The target is subunit IIA of a PTS fructose transporter from Eubacteriales, or possibly one domain of it: MVGIIVSGHGNFASGLLSTLKLIAGEQENVIGIDFIDGQGSAELKNNIKETINNFGDDIFILTDLAGGSPFTNSVLLKEELINKNIEVISGTNIPMLLEVVLGRDNVELKDLIETAKEAGANGINIFKLKEKQLDDENLNDGI

The starting design is an 83-residue minibinder: SSKDWTPGELAKKEKRVKYLLKKNKKQHGEIFARIAEDFKKDVKMVGGSKLGLRIVKQAYAELIEYFSKLFMKNVKDILRILQ

Computed backbone of the complex, before any changes:
């Protein structure tokens, strides 16, 4: 089972995981690591490292901003922990998290990365009310 | 080639596929049950508003389509384990 780490600034991780629990229920091997005010980058990196070491060999780290401390430290750990299969993505949203968590057992980690990227992009939609359908108006238009 | 599996390897993959399909169906059902409850609440909230009912119906149709596509993709990926 691919281990999932969500990490971001402030309550990004805890916020997204609260939404995941609400929508999809309890999910095993999904851990959030918040980067909170007053926390050093070294402490963040160490927390991510310890979580990676508590998982199996396959880890997918979902972060907020590319180049931010959660993302950058995750990339550093990917390069340092050569015995682990670590992938890191940024720009995490709820559609991305849902498809990763609910689909991770069905594909290899390398394919899960592309799934995550596509899911995140496809989950961004603008509501536009469709034109009235004539069957909704005419079929039920009695007296 | 993944198609050169022994009978024992094929049997293990078939058992895994059966498990994953069952898990996928259960997760799908639980999420749709929640969507159905939220739909009922939002329909009640808009009352007799014709525009409100159109918006709520379309919004929930789009939400249902989103999860249907998610779970159908999972079915396709699971079945590819045997390919």
């Amino acid at each position: 089972m691919v281990g999932i780490i969500v990490s971001g600034h402030g309550n990004f991780a805890s916020g997204l995981l609260s939404t995941l629990k609400l929508i999809a229920g309890e999910q095993e091997n999904v851990i959030g690591i918040d980067f909170i005010d007053g926390q050093g980058s070294a402490e963040l990196k160490n927390n991510i490292k310890e979580t990676i070491n508590n998982f199996g060999d396959d880890i997918f780290i979902l972060t907020d901003l590319a180049g931010g401390s959660p993302f950058t430290n995750s990339v550093l750990l990917k390069e340092e922990l050569i015995n682990k299969n670590i992938e890191v993505i940024s720009g995490t949203n709820i559609p991305m998290l849902l498809e990763v968590v609910l689909g991770r057992d069905n594909v290899e980690l390398k394919d899960l990365i592309e799934t995550a990227k596509e899911a995140g992009a496809n989950g961004i939609n603008i509501f536009k009310l469709k034109e009235k359908q004539l069957d909704d108006e005419n079929l039920n238009d009695g007296i | 080639s993944s198609k050169d599996w022994t009978p024992g390897e094929l049997a293990k993959k078939e058992k895994r596929v059966k498990y994953l399909l069952k898990k996928n169906k259960k997760q799908h059902g639980e999420i749709f049950a929640r969507i159905a409850e939220d739909f009922k609440k939002d329909v009640k909230m808009v009352g007799g508003s014709k525009l409100g009912l159109r918006i709520v119906k379309q919004a929930y149709a789009e939400l249902i389509e989103y999860f249907s596509k998610l779970f159908m993709k999972n079915v396709k990926d699971i079945l590819r384990i045997l390919q």

The binder meets the target with two helices. The first contacts target Leu22 and Asp105. The second runs along target Pro95, Leu98, Glu99 and Leu102, reaching Asn106, Val107 and Thr115 at one end and the loop from Phe127 to Lys132 at the other. All structures and outcomes here are model predictions, untested by experiment.

## Step 1: position 14

The first mutation puts lysine in place of binder Glu14, a first-helix residue with no steady target contact. The design ranks higher and becomes the best so far. Lys14 makes no steady contact either, but binder Tyr66 trades packing on target Pro95 for a hydrogen bond to Glu99, and binder Leu70 leaves target Leu98 and Leu102. The charge reversal presumably acts indirectly.

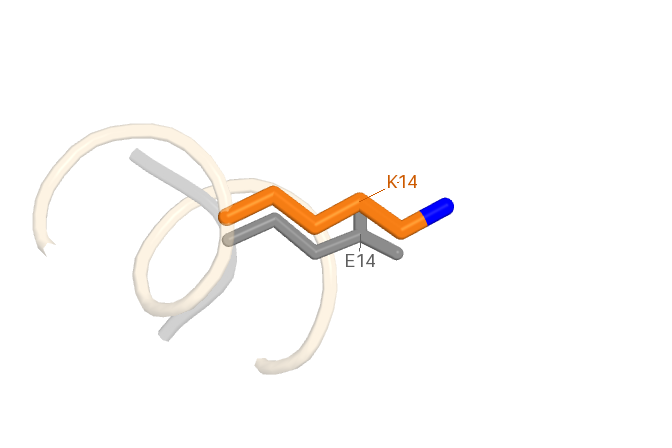
Lysine in place of binder Glu14, with the old side chain gray and the new one orange; target residues, blue in close-ups, are too distant to appear. Dashes in these pictures mark polar contacts in a single prediction; the text follows the consensus of the predictions, so the two can differ.

## Step 2: position 34

Tryptophan goes in place of binder Arg34, which packs on target Leu22 and hydrogen-bonds to its backbone. Predicted affinity is lower, so Arg34 stays. The new ring packs on target Ile23, which may not repay the loss of both the backbone bond and the bond from binder Tyr66 to target Glu99.

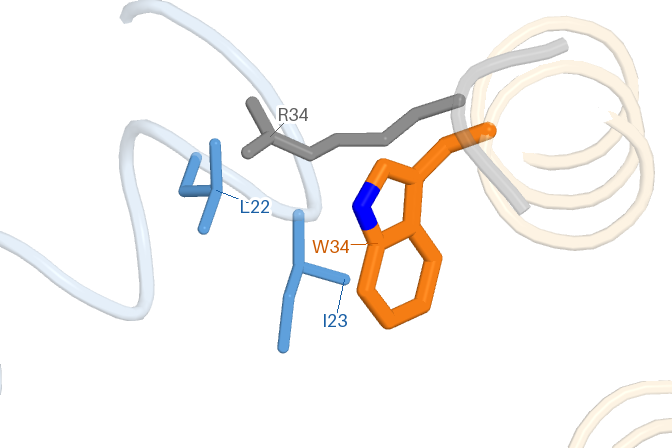
Tryptophan in place of binder Arg34, with target Leu22 and Ile23.

## Step 3: position 70

On the second helix, valine is tried in place of binder Leu70, which packs on target Glu99. The ranking is about the same, and leucine is retained. Valine still reaches Glu99, while binder Lys73 and Asn74 gain hydrogen bonds to target Thr115 and the Leu102 backbone. A smaller aliphatic side chain seems sufficient.

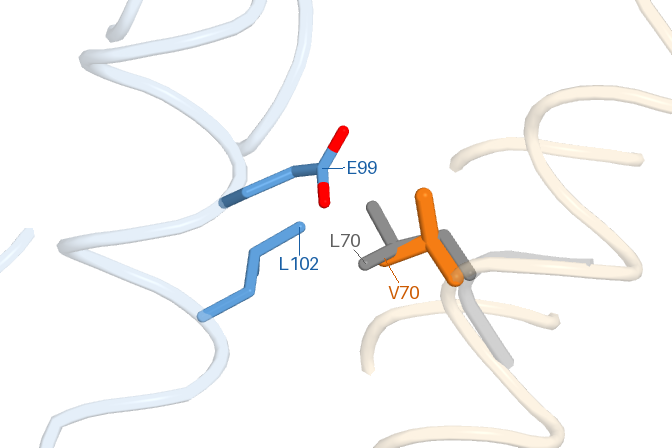
Valine in place of binder Leu70, with target Glu99 and Leu102.

## Step 4: positions 28 and 34

This step combines phenylalanine in place of binder His28, which only grazes target Leu102, with tryptophan in place of Arg34, the partner of target Leu22. By the model, this design is more likely to bind, and both mutations are carried forward. Phe28 packs on Leu102 and Trp34 on target Ile23. Binder Gln27 and Asn74 gain hydrogen bonds to the backbones of target Ala24 and Leu102. Since tryptophan alone ranks lower, the gain probably depends on the nonpolar Phe28 ring covering Leu102, by itself or in concert with Trp34.

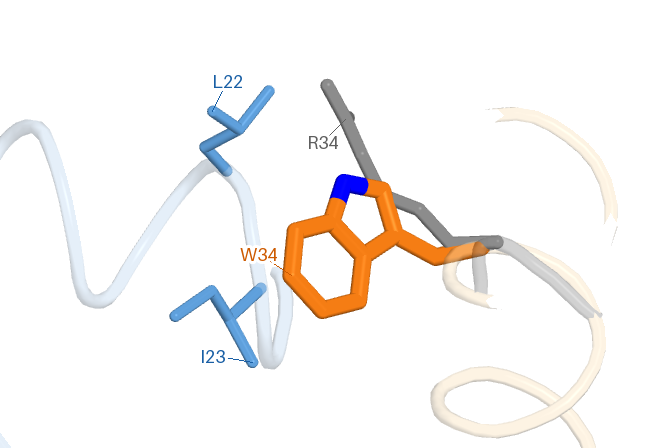
Tryptophan in place of binder Arg34, beside target Leu22 and Ile23.

## Step 5: positions 20 and 34

Histidine goes in place of binder Leu20, at the fringe of target Asp105 and Asn106, and valine in place of Trp34, which lies on target Ile23. The design ranks far lower, and neither is kept. His20 packs on Asp105, but Val34 hardly reaches Leu22 or Ile23, and binder Tyr66 loses its bond to target Glu99. Valine may be too short, although histidine could share the blame.

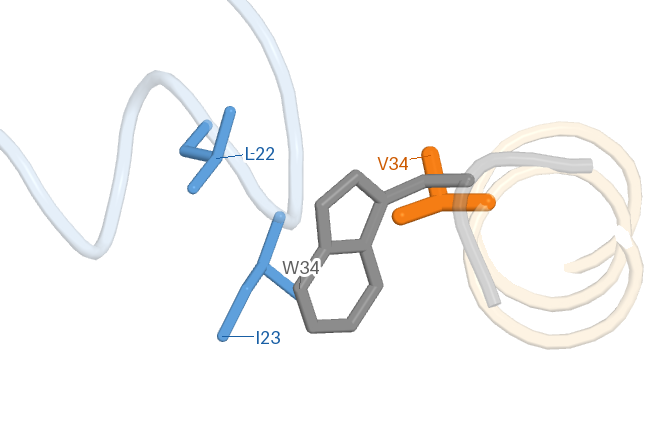
Valine in place of binder Trp34, with target Leu22 and Ile23.

## Step 6: position 51

Methionine is tried in place of binder Leu51, a second-helix residue in faint contact with target Leu129. Predicted affinity falls sharply, and leucine stays. Met51 does pack on Leu129, so the contacts do not explain the loss.

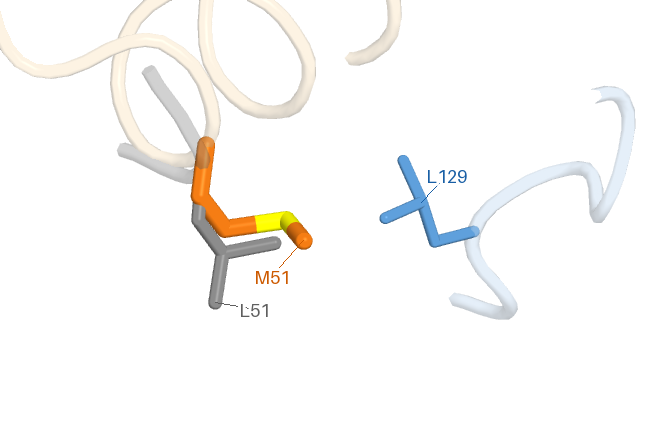
Methionine in place of binder Leu51, with target Leu129.

## Step 7: position 70

Here tyrosine stands in place of binder Leu70, which rests on target Glu99. The model finds this design much less likely to bind, and it is set aside. Tyr70 packs on target Leu98, Glu99 and Leu102 and hydrogen-bonds to the backbones of the first two, while binder Tyr66 loses its bond to Glu99. Despite its added contacts, the ring may crowd a space suited to leucine or valine.

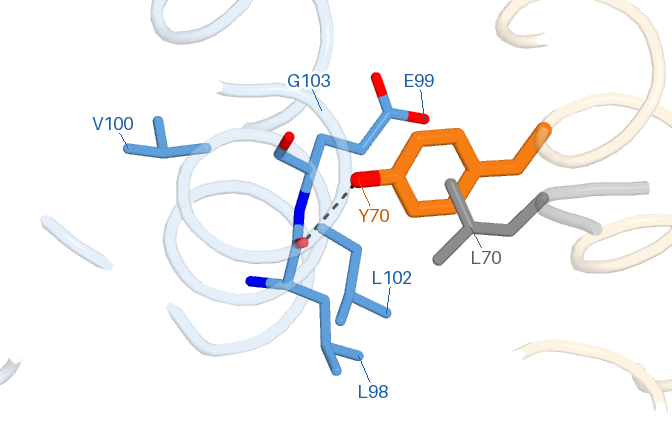
Tyrosine in place of binder Leu70, with target Leu98, Glu99, Val100, Leu102 and Gly103.

## Step 8: positions 16, 59 and 73

Lysine goes in place of binder Arg16, which hydrogen-bonds to the backbone of target Asp105. With it come leucine in place of Ala59, which brushes target Phe127, and tyrosine in place of Lys73, which brushes target Glu99 and Thr115. The combination ranks far lower and is dropped. Lys16 loses the backbone bond, and Tyr73 remains marginal. Leu59 packs on Phe127, but binder Gln58 and Ile55 lose their packing on target Phe127 and Leu129, respectively. Leucine may displace its neighbours, though no mutation is isolated here.

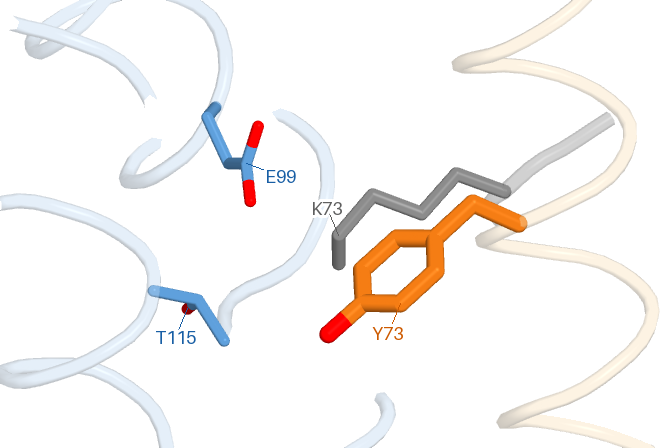
Tyrosine in place of binder Lys73, with target Glu99 and Thr115.

## Step 9: positions 34 and 70

Arginine returns in place of binder Trp34, which packs on target Ile23, and lysine goes in place of Leu70, which packs on target Glu99. Predicted affinity is lower, so the best design so far stands. Arg34 regains its contacts with target Leu22, and Lys70 and Lys73 both form salt bridges with Glu99. Binder Gln27, however, loses its hold on target Ala24, Gln27 and Leu102, which may outweigh the new charge pairs.

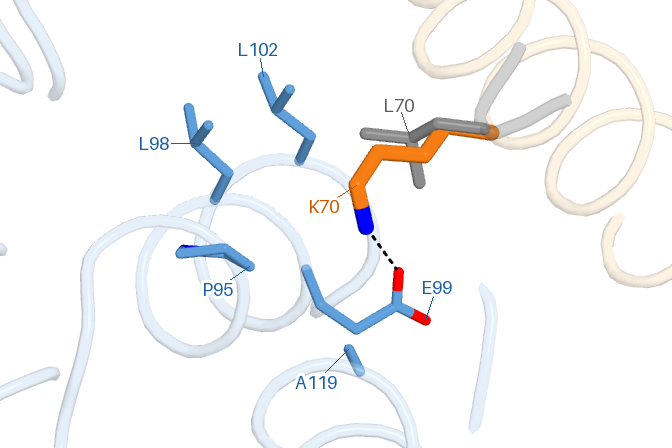
Lysine in place of binder Leu70, with target Pro95, Leu98, Glu99, Leu102 and Ala119.

## Step 10: positions 23 and 55

This step puts arginine in place of binder Lys23, salt-bridged to target Asp105, and leucine in place of Ile55, packed on target Phe127 and Leu129. The pair ranks lower and is not kept. The salt bridge survives and binder Glu62 gains contact with Phe127, but Leu55 misses Leu129 and binder Tyr66 loses its bond to target Glu99. Isoleucine's branching may fit the loop better, although arginine could also contribute.

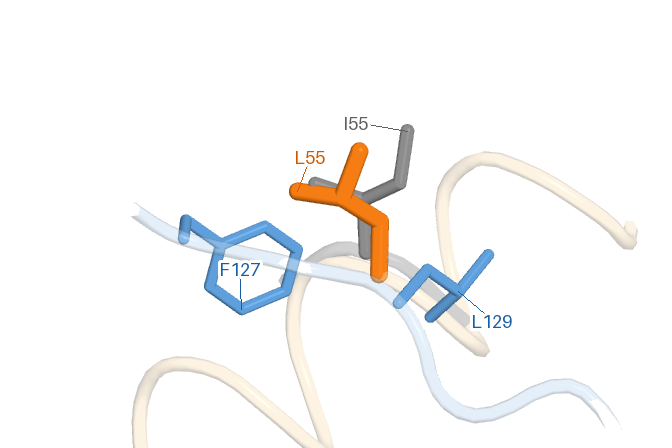
Leucine in place of binder Ile55, with target Phe127 and Leu129.

## Step 11: position 73

Leucine is tested in place of binder Lys73, in light contact with target Glu99 and Thr115. The result is far less likely to bind, by the model, and lysine remains. Leu73 touches them just as lightly, while binder Tyr66 gives up its Glu99 bond and packs on target Pro95. A positive charge near Glu99 may matter even without a steady salt bridge, which would also fit step 8.

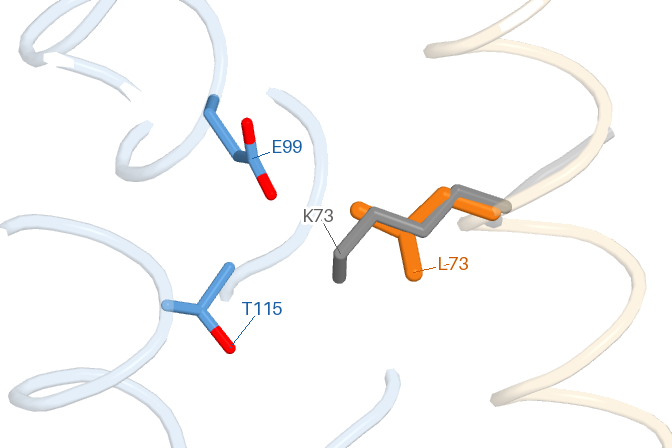
Leucine in place of binder Lys73, with target Glu99 and Thr115.

## Step 12: position 77

Glutamate goes in place of binder Asp77, which packs on target Val107. The design ranks lower, so aspartate stays. The longer acid keeps that contact and binder Lys73 gains a salt bridge to target Glu99, leaving no evident reason for the decline.

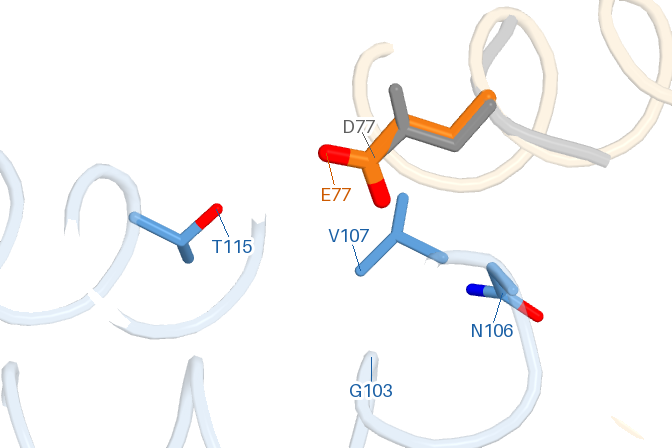
Glutamate in place of binder Asp77, with target Gly103, Asn106, Val107 and Thr115.

## Step 13: positions 28, 55 and 58

Tyrosine goes in place of binder Phe28, on target Leu102, phenylalanine in place of Ile55, on target Phe127 and Leu129, and tryptophan in place of Gln58. That glutamine packs on target Phe127, Leu129 and Lys130 and hydrogen-bonds to the backbones of Lys128 and Lys130. Predicted affinity is much lower, and all three are discarded. Tyr28 scarcely meets Leu102, Phe55 misses Leu129, and Trp58 keeps only the packing on Phe127 and Leu129. Binder Arg54 also loses its bond to the Lys130 backbone. Stripping the loop of its polar partners is a plausible cause, though not the only one.

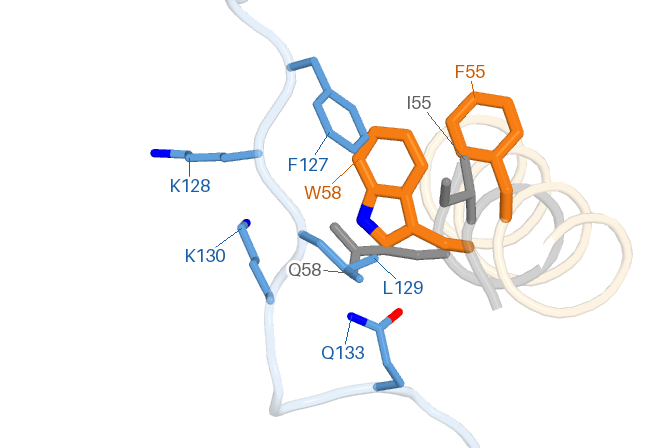
Tryptophan in place of binder Gln58 and phenylalanine in place of Ile55, with target Phe127, Lys128, Leu129, Lys130 and Gln133.

## Step 14: position 38

Asparagine is tried in place of binder Asp38, a first-helix residue without a steady target partner. It ranks higher and joins the best design so far. Asn38 has no partner either, so the contacts offer no explanation. As in step 1, a negative charge is removed, suggesting an electrostatic effect.

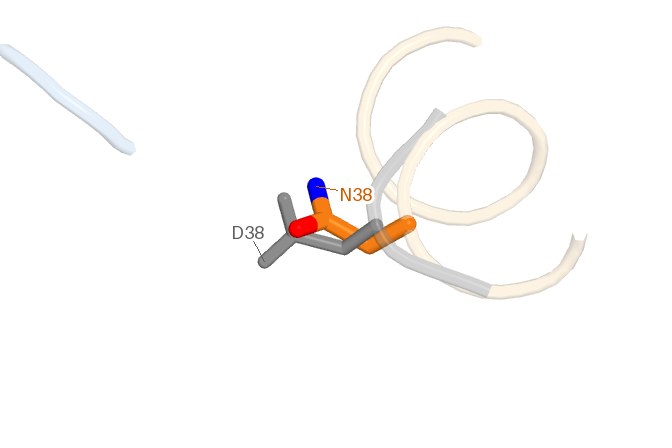
Asparagine in place of binder Asp38, with no target residue close enough to draw.

## Step 15: position 4

In the binder's N-terminal loop, serine goes in place of Asp4, which makes no steady target contact. Predicted affinity is essentially unchanged, and aspartate is kept. Serine is equally uninvolved, and removing an acid evidently does not help everywhere.

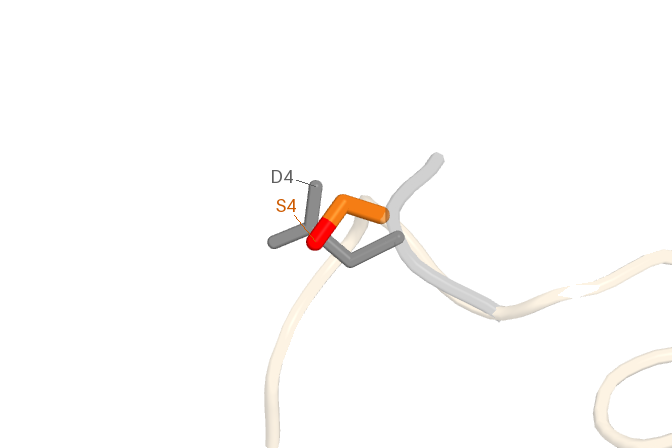
Serine in place of binder Asp4, with no target residue close enough to draw.

## Step 16: positions 5, 70 and 75

Phenylalanine goes in place of binder Trp5 and threonine in place of Val75, both without steady target contacts, together with valine in place of Leu70, on target Glu99. The model rates this design more likely to bind, and all three are carried forward. Val70 keeps the Glu99 packing and binder Lys73 gains a hydrogen bond to target Thr115, as in step 3. Phe5 and Thr75 make no steady contact. Because valine alone was neutral in an earlier design, the gain cannot be assigned to one mutation.

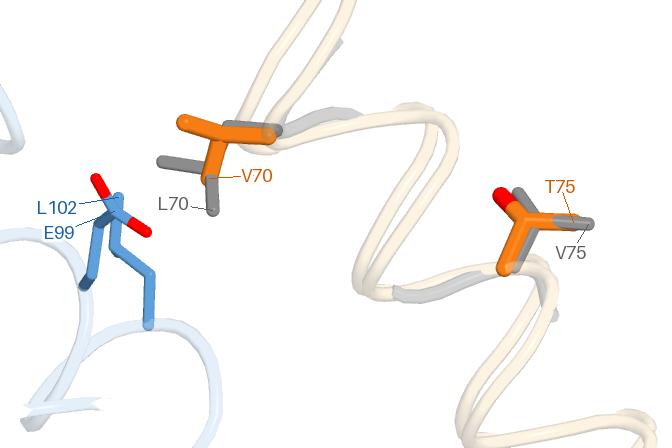
Valine in place of binder Leu70 and threonine in place of Val75, with target Glu99 and Leu102.

## Step 17: positions 16 and 27

Isoleucine goes in place of binder Arg16, bonded to the backbone of target Asp105, and aspartate in place of binder Gln27, which packs on target Leu102 and hydrogen-bonds to target Gln27 and the Ala24 backbone. The design ranks far lower, and both are dropped. Ile16 has no steady contact, Asp27 keeps only the packing, and binder Tyr66 stops packing on target Glu99. Neither new side chain can ordinarily donate a hydrogen bond, and new packing by binder Leu20 and Ile31 apparently does not compensate.

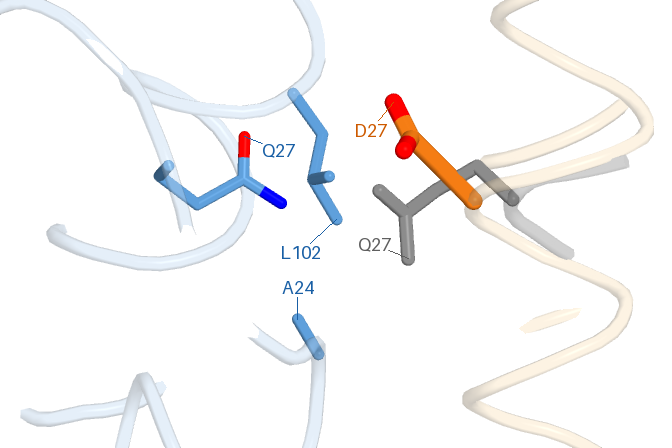
Aspartate in place of binder Gln27, with target Ala24, Gln27 and Leu102.

## Step 18: position 51

Tyrosine is tested in place of binder Leu51, which just grazes target Leu129. Predicted affinity drops steeply, and leucine stays. Tyr51 packs on Leu129, while binder Tyr66 loses its packing on target Glu99. As with methionine, a longer reach may disturb how the helix sits against the loop.

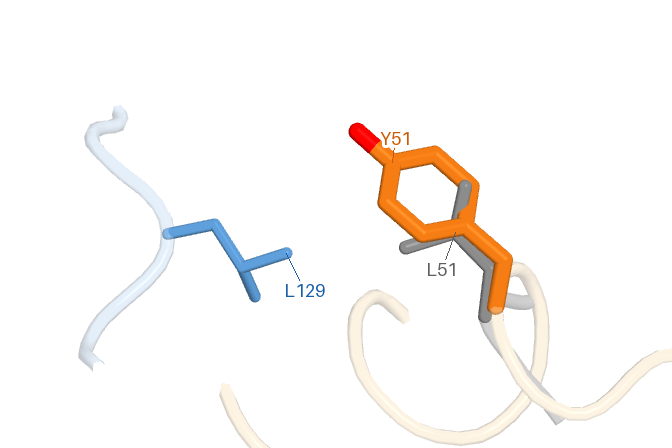
Tyrosine in place of binder Leu51, with target Leu129.

## What the target wants

The best design overall comes from step 16. It ranks far higher than the start, has a confidently predicted interface, and carries Phe5, Lys14, Phe28, Trp34, Asn38, Val70 and Thr75: SSKDFTPGELAKKKKRVKYLLKKNKKQFGEIFAWIAENFKKDVKMVGGSKLGLRIVKQAYAELIEYFSKVFMKNTKDILRILQ

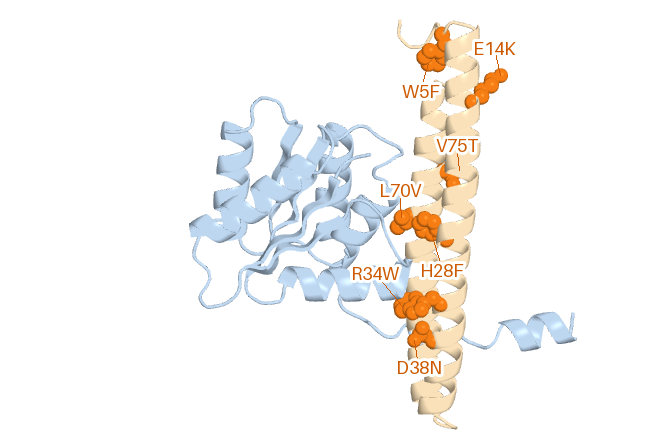
The final complex, with the target pale blue, the binder pale orange and side chains that differ from the start as orange spheres.

On the binder's first helix, the predictions favor nonpolar cover for target Leu102 and Ile23, supplied by Phe28 together with Trp34 and Ile31. Around these they favor polar partners: binder Arg16 and Lys23 for target Asp105, and binder Gln27 for target Ala24 and Gln27. Away from the interface, they prefer lysine at 14 and asparagine at 38 to the original acids.

On the second helix, they favor Ile55 against target Phe127 and Leu129, with Arg54 and Gln58 bonding to that loop's backbone. Target Glu99 is best served by a hydrogen bond from Tyr66, valine or leucine at 70, and lysine at 73; every step that loses the Tyr66 bond ranks lower. Binder Phe67, Asn74, Asp77 and Ile78 complete the interface at target Leu98, Leu102, Val107 and Asn106.

The predictions disfavor longer side chains at 51 and 77, tyrosine at 70, loss of the charge at 73, and combinations that sacrifice backbone hydrogen bonds at 16, 27 or 58. On this target, an added contact or salt bridge is no guarantee of higher predicted affinity.